# Reshaping a minibinder against a MarR family regulator

The surface this binder covers is mostly helical, a strip of valines, proline and other nonpolar side chains bordered by arginines and acidic residues, with a short loop at one edge. It belongs to a MarR family winged helix-turn-helix transcriptional regulator from Corynebacterium.

Target sequence: MGQLTENDSRDDAQVPWLNATEQAFWRSVLAATRGVDRAIEMHLLEHSKISSADFSVLVVLSEAPQRSLRMRELCDKLTWDRSRLSHQIGRMEKRGLVEKQRSESDARGIDVAITQLGYDTIVEAAPDHVRIVRELVFDNLEGVNLDLVRSYVDRVHLAASEDCGECAGPPMPAPPAGTQ

Starting minibinder, 93 residues: SAEERRKALDEALDRMVKLIREASSSPAQSFMKAVVLQVSLSLAGGEVTPEALEDIVEDYKALSPEEKAQARELLRRLRDIVEDYARRAEEAQ

Computed backbone of the complex, before any changes:
Amino acid sequence: MGQLTENDSRDDAQVPWLNATEQAFWRSVLAATRGVDRAIEMHLLEHSKISSADFSVLVVLSEAPQRSLRMRELCDKLTWDRSRLSHQIGRMEKRGLVEKQRSESDARGIDVAITQLGYDTIVEAAPDHVRIVRELVFDNLEGVNLDLVRSYVDRVHLAASEDCGECAGPPMPAPPAGTQ
Amino acid sequence: SAEERRKALDEALDRMVKLIREASSSPAQSFMKAVVLQVSLSLAGGEVTPEALEDIVEDYKALSPEEKAQARELLRRLRDIVEDYARRAEEAQ
Repeated sequence: MGQLTENDSRDDAQVPWLNATEQAFWRSVLAATRGVDRAIEMHLLEHSKISSADFSVLVVLSEAPQRSLRMRELCDKLTWDRSRLSHQIGRMEKRGLVEKQRSESDARGIDVAITQLGYDTIVEAAPDHVRIVRELVFDNLEGVNLDLVRSYVDRVHLAASEDCGECAGPPMPAPPAGTQ
Repeated sequence: SAEERRKALDEALDRMVKLIREASSSPAQSFMKAVVLQVSLSLAGGEVTPEALEDIVEDYKALSPEEKAQARELLRRLRDIVEDYARRAEEAQ
């Protein structure tokens, strides 16, 4: 990658190049992550008529007290910016999956509540989601040392998380498998 | 084989969803929906959040004594479904 420069200094070792094995591994991680995300999205759309973004919102709301959260709390749990969430909630509200409400206990807040249709949708989608996760991730790992792979992935996750004195951001809600 | 494990999983998940319909009241069905959702998410690799557990406990507490008795029976059957899946999945290795 950086070896295409015309640097004649053989020891510009200050640039930490990835070797061929590391490059191949990194490309495989990126491809697998994108591939799993895409396949899960297509499966949810086909079998449950919702996107992965719909699924994530519905999961978080279904687990919330009274199945409702302030818009800000929902942003924090999903680790989404406000603009993305606002757009997503608008689309879901048009489909009857959620409702926006002005909070009566906090006049400044907008509450997002899951509807009965949204709740029944996620109740039916979650078992079907297990099927695709098993197929994509776990059926292909026979003979693999899963504990060792998990140990590595956990270390990457920790390194990627910002350490603000125990605040790496709220944990992601129980998402489709393959992210945490 | 992977096909045999998938068949076992599919049957278990279908049976879990059917338990919801066997609950005889709307509150008991709501409780079973919450339980089945959480079990499904856990099987997909999710972690049970304290908030989800609190909601399940509150839904259970709101049930009448008769509804609690039915819920305990349905939970026992749910456990049996999950355990049967685990045995079949291991045997399909």

All the structures and outcomes here are computed rather than measured, with each design judged at its predicted interface.

At the start, the binder's first helix lays Leu9, Leu13 and Val17 along the target stretch from Pro127 to Arg134, while its Asp10 and Asp14 pair with target Arg131. The second helix covers target Val59 and the face running from Tyr119 to Val130, and the third reaches target Glu63 and Arg67. Each mutant is made from, and compared with, the best design so far, which we call the parent.

## 1. D10Q and K33V

Together, D10Q and K33V are predicted to impair binding severely. In the parent, Asp10 on the first helix forms a salt bridge with target Arg131, and Lys33 on the second forms one with target Asp120 while lying against Tyr119 and Val123. Both replacements are neutral, and valine also lacks lysine's reach. Losing the charge pairs is a plausible cause, but the mutant cannot be placed reliably on the target, and we cannot divide the blame.

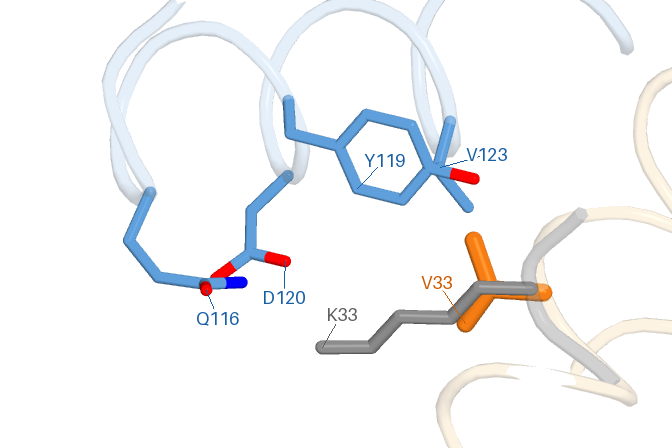
K33V near target Tyr119, Asp120 and Val123, with the mutant laid onto the parent's pose, the old side chain in gray, the new one in orange and target residues in blue. The close-ups each come from a single predicted structure, whose polar contacts are dashed; some don't hold up in repeat predictions, and the text doesn't count them.

## 2. K33M and A34F

If we introduce K33M and A34F, the prediction is much looser binding. Methionine keeps a long chain like that of binder Lys33, but has no charge to offer target Asp120. Next door, binder Ala34 hydrogen bonds through its backbone to target Tyr119, and a phenyl ring may crowd so close an approach. No dependable docked arrangement emerges to test either idea.

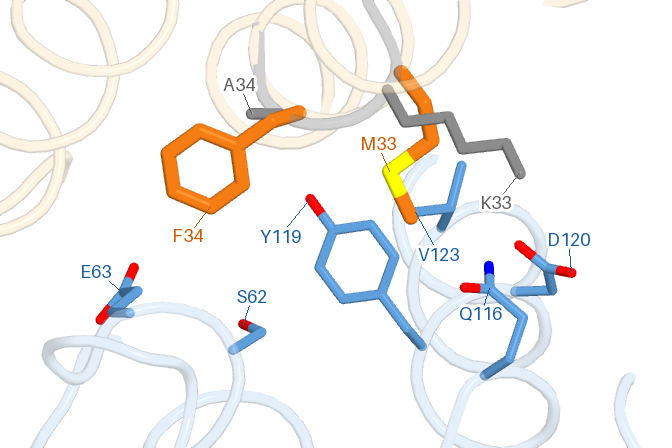
K33M and A34F, laid onto the parent's pose, with target Glu63, Tyr119, Asp120 and Val123.

## 3. L37M and A52I

Compared with the parent, L37M and A52I in the binder produce far looser predicted binding. Leu37, on the second helix, nestles against target Tyr119, Ile122 and Val123, and Ala52, on the third, sits against target Glu63. The mutant's position is uncertain. Flexible methionine may fill the leucine's site less well, or isoleucine may be too bulky where alanine fits.

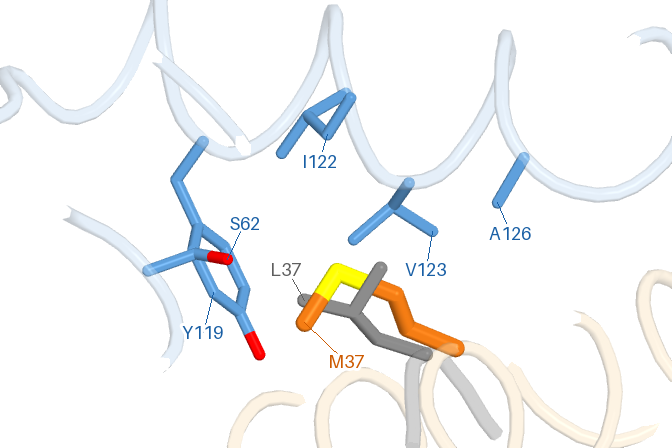
L37M beside target Tyr119, Ile122, Val123 and Ala126.

## 4. D10L and I20F

The D10L and I20F changes are predicted to compromise affinity badly. Both lie on the first helix. Leucine cannot replace the salt bridge from Asp10 to target Arg131, and phenylalanine puts a large ring where Ile20 only grazes target Val123. The model again finds no trustworthy placement, and either change could be responsible.

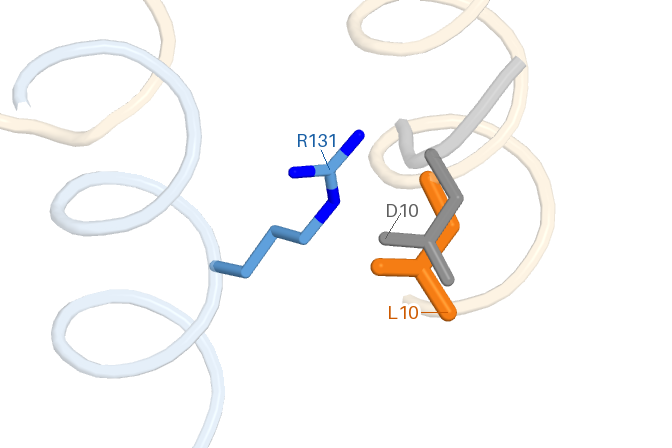
D10L beside target Arg131, with the mutant superimposed on the parent's pose.

## 5. D10S and L37A

Consider D10S with L37A. Relative to the parent, the computed affinity is greatly lowered. Serine is polar but cannot balance the charge of target Arg131, and alanine is too short to cover target Tyr119, Ile122 and Val123 as leucine does. The new contacts cannot be read with confidence. Asp10 looks useful, though every replacement for it has come with a second change.

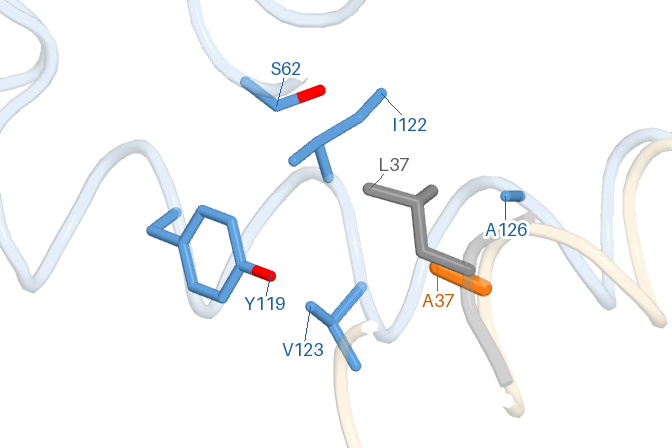
L37A, laid onto the parent's pose, with target Tyr119, Ile122 and Val123.

## 6. L13F and A52Q

As for L13F with A52Q, the binder ends up binding far worse in the model. Leu13 on the first helix fits among target Pro127, Val130 and Arg131, and binder Ala52 lies close against target Glu63. Both side chains grow, so crowding is a reasonable guess, although the predicted complex is too uncertain to show it.

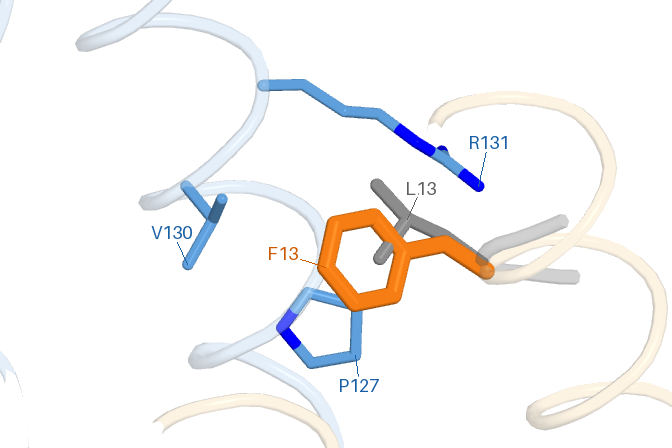
L13F among target Pro127, Val130 and Arg131.

## 7. L13K

L13K is expected to impair binding severely, and this time a single change is responsible. The mutant has no well-defined position on the target. Lysine would bring a positive charge against nonpolar target Pro127 and Val130, right beside the positive Arg131. Burying a charge next to a like charge is costly, which suggests why leucine suits this site. The starting design remains the parent.

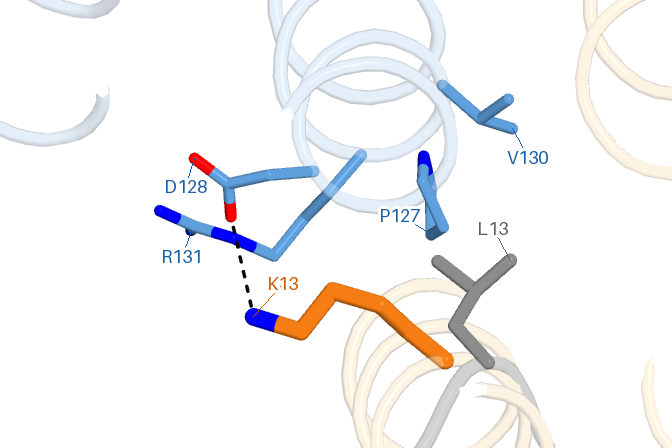
L13K with target Pro127, Asp128, Val130 and Arg131.

## 8. A2Y and G46R

If we introduce A2Y and G46R, we see tighter predicted binding. Gly46, in the loop after the binder's second helix, has no consistent contact with the target. Arginine there lies against target Val59 and forms a salt bridge with Glu63, making use of both its hydrocarbon stem and its charged tip.

At the start of the first helix, Tyr2 rests against target Asp139, which alanine only brushed. Binder Ala44 loses its contact with target Val130, but the gains seem to outweigh that. We cannot separate the two contributions, and both changes go into the new parent.

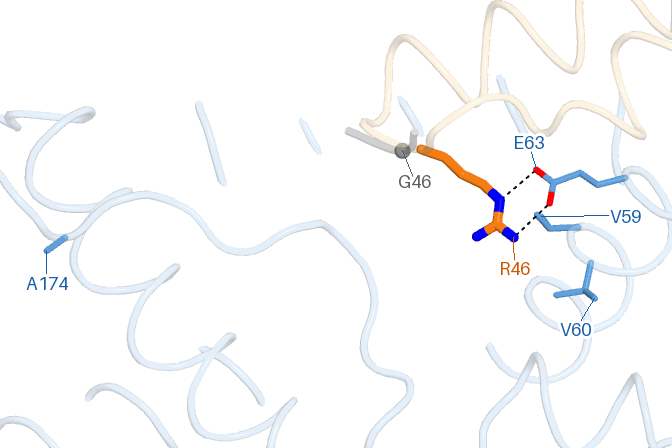
G46R with target Val59, Val60 and Glu63.

## 9. L9E and L13A

Set against the new parent, L9E and L13A produce looser modelled binding. Binder Leu9 covers target Val130 and Arg134, whereas Glu9 lies against Arg131 and Arg134 and brings its negative charge near target Glu135 and Asp139. Binder Ala13 keeps only Pro127 of the leucine's partners.

Along the same helix, Arg5 gains a salt bridge to target Asp139, but Arg6, Asp14 and Val17 lose their respective contacts with target Glu135, Arg131 and Pro127. The two leucines appear to help seat the whole helix, and both are retained.

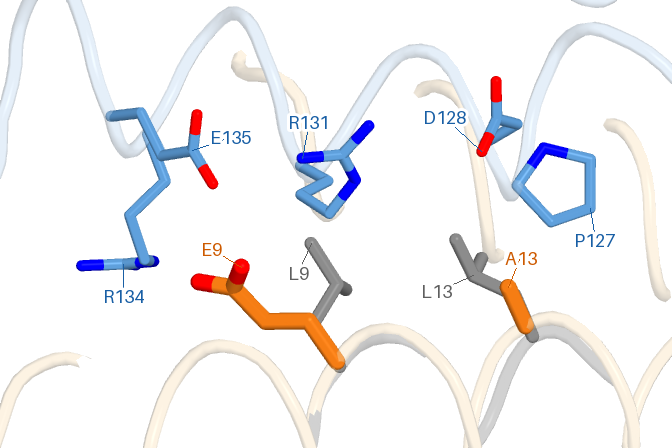
L9E and L13A near target Pro127, Arg131, Arg134 and Glu135, with the parent laid onto the mutant's pose.

## 10. V48I

The V48I change leaves predicted affinity about where it was. This binder loop residue makes no persistent contact with the target as either valine or isoleucine, so the extra carbon presumably has nothing to work on. The parent keeps Val48.

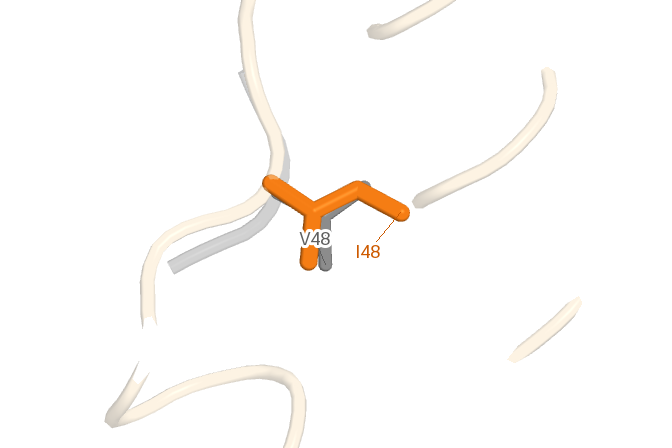
V48I, with no target residue near enough to draw.

## 11. L43I

Consider L43I. Relative to the parent, the expected affinity is lowered. Both side chains reach target Val130 from the second helix, and binder Asp10 even gains a backbone hydrogen bond to target Arg131, so the contacts do not explain the loss. Isoleucine branches closer to the backbone and may sit less comfortably in this helix. Leu43 stays.

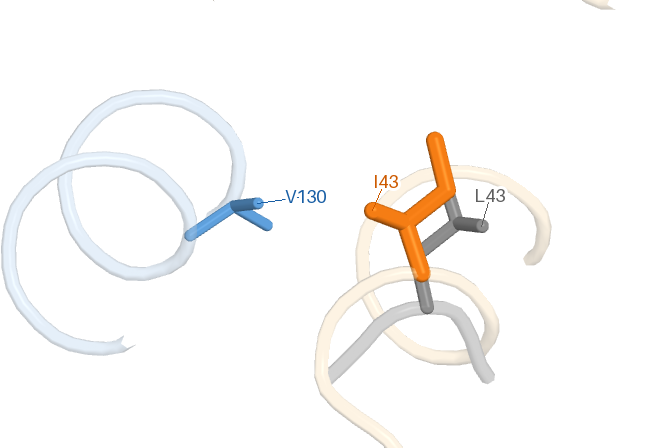
L43I beside target Val130.

## 12. L13V and Q38P

As for L13V with Q38P, the binder is predicted to end up binding worse. The shorter Val13 still meets target Pro127 and Arg131 but no longer reaches Val130. On the second helix, Gln38 skims target Ser62 and Glu63, while proline makes no lasting contact and may distort the backbone.

Other contacts shift too. Binder Leu37 loses target Tyr119, binder Leu41 and Ala44 pick up target Phe55 and Val130 respectively, and binder Tyr85 hydrogen bonds to target Arg134. These additions apparently fail to compensate, and neither change is kept.

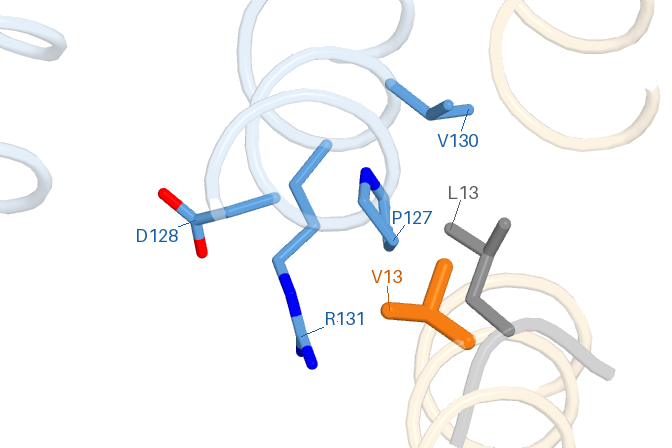
L13V with target Pro127, Val130 and Arg131.

## 13. Q38H

Q38H is predicted to improve binding. Where glutamine only skims the surface, histidine settles against target Glu63, perhaps because its flat, polar ring offers a broader face. Two hydrogen bonds to the target's backbone also appear, from binder Thr49 to Glu63 and from binder Asp55 to Gln66. Part of the benefit may therefore come from better seating along the target loop. His38 joins the parent.

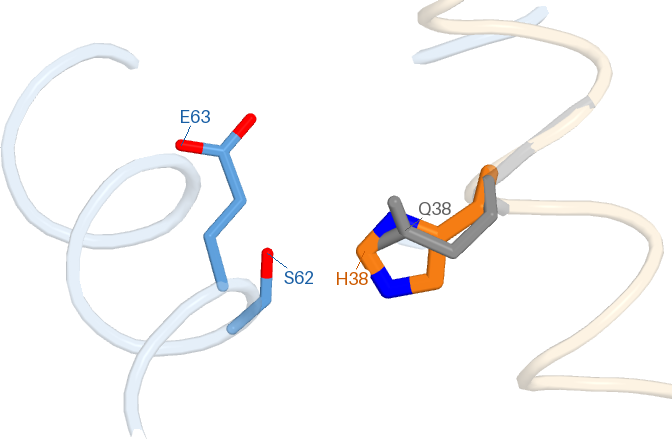
Q38H beside target Ser62 and Glu63.

## 14. I20N

If we introduce I20N, the computed binding is much looser. Binder residue 20 only grazes target Val123, before and after. Farther away, binder Asp55 loses its hydrogen bond to target Gln66 and binder Arg6 gains a salt bridge to target Asp139, which hardly accounts for so large a drop. Isoleucine may support the binder's own helical packing in a way that polar asparagine cannot. The parent keeps Ile20.

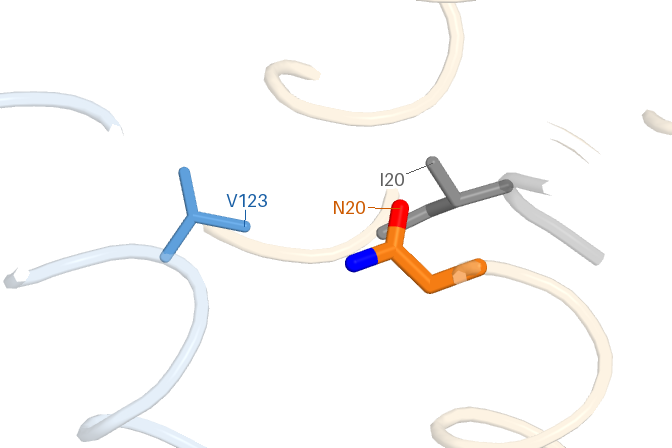
I20N near target Val123.

## 15. E47K and D55N

Compared with the parent, E47K and D55N in the binder produce tighter predicted binding. On the third helix, Asn55 keeps the aspartate's hydrogen bond to the backbone of target Gln66, adds one to the backbone of Ala64, and leans on Arg67. An amide can both donate and accept hydrogen bonds, which should suit an exposed loop backbone.

Binder loop residue 47 stays at the fringe of target Glu63, though reversing its charge may make that acidic neighbour more welcoming. Binder Thr49 loses its bond to the Glu63 backbone. The visible gains are at position 55, but neither change is tested alone, and both are carried forward.

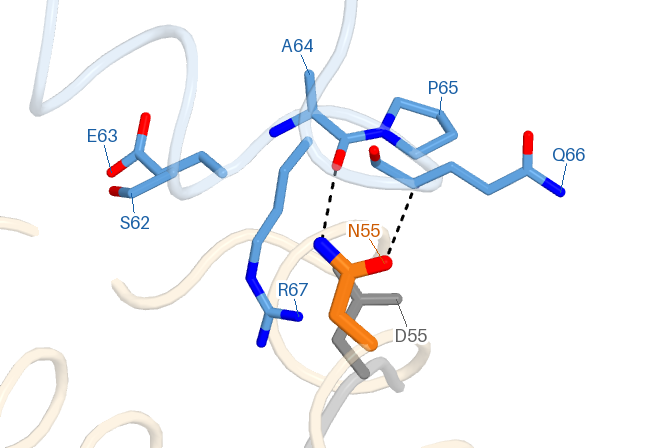
D55N with target Ala64, Pro65, Gln66 and Arg67.

## 16. H38T and L41I

The H38T and L41I changes sharply compromise predicted affinity. Both are on the second helix. Threonine gives up the hold that His38 has on target Glu63, and whereas Leu41 sits against target Val59 and Ala126, isoleucine merely brushes Val59 and Glu63. Binder Asn55 also loses its bond to target Gln66, although binder Arg6 gains contacts with target Glu135 and Asp139. Both new side chains branch near the backbone and may lack the reach needed here. Neither is kept.

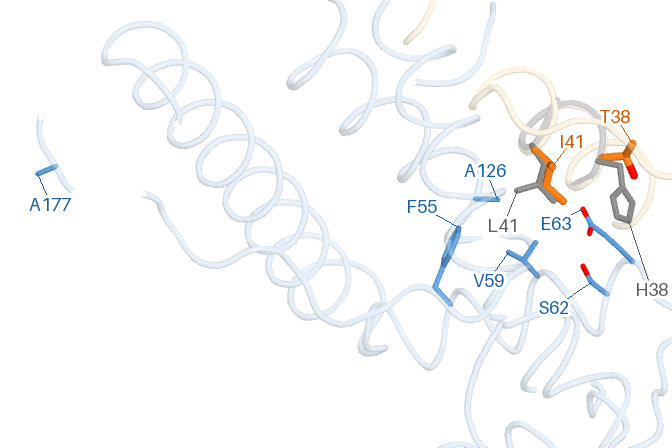
L41I and H38T with target Phe55, Val59, Glu63 and Ala126.

## What this target wants from a binder

The best design is mutant 15, which carries A2Y, Q38H, G46R, E47K and D55N. Its interface is modelled with confidence, and it is predicted to bind far better than the starting design.

Final sequence: SYEERRKALDEALDRMVKLIREASSSPAQSFMKAVVLHVSLSLAGRKVTPEALENIVEDYKALSPEEKAQARELLRRLRDIVEDYARRAEEAQ

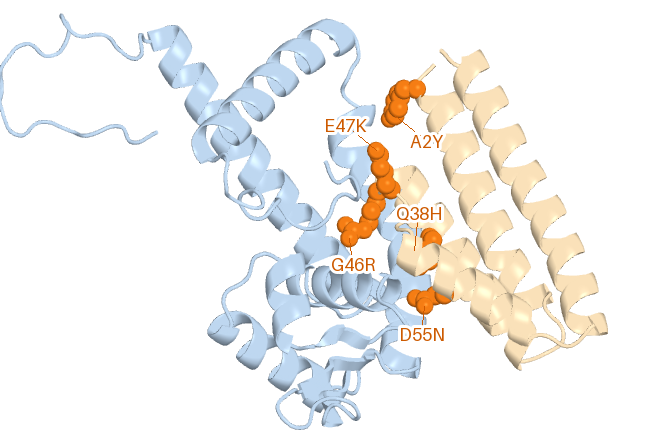
The final complex, with the target in pale blue, the binder in pale orange and side chains that differ from the start as orange spheres.

The predictions favor a nonpolar centre, with binder leucines at 9, 13, 37, 41 and 43 covering target Val59 and the helical face from Tyr119 to Arg134. Single changes support Leu13 and Leu43 directly, while the case for the others rests on paired changes. Around that centre, the best design keeps complementary charges: binder Asp10 and Asp14 against target Arg131, binder Lys33 against Asp120, and binder Asp59 against Arg67.

The predicted gains come at the rim, mostly around target Glu63 and the loop that follows. Binder His38 helps on its own. A long, positive side chain at 46 is favored together with a tyrosine at 2, and an amide at 55 together with a lysine at 47. Binder position 52 is probably best left small, since its backbone hydrogen bonds to that of target Glu63 in the final model.

The predictions argue against putting charge into the leucine patch, resizing or rebranching its side chains, and, judging from paired changes, neutralizing binder Asp10 or Lys33. They also favor keeping Ile20, which matters in the models even though it scarcely meets the target.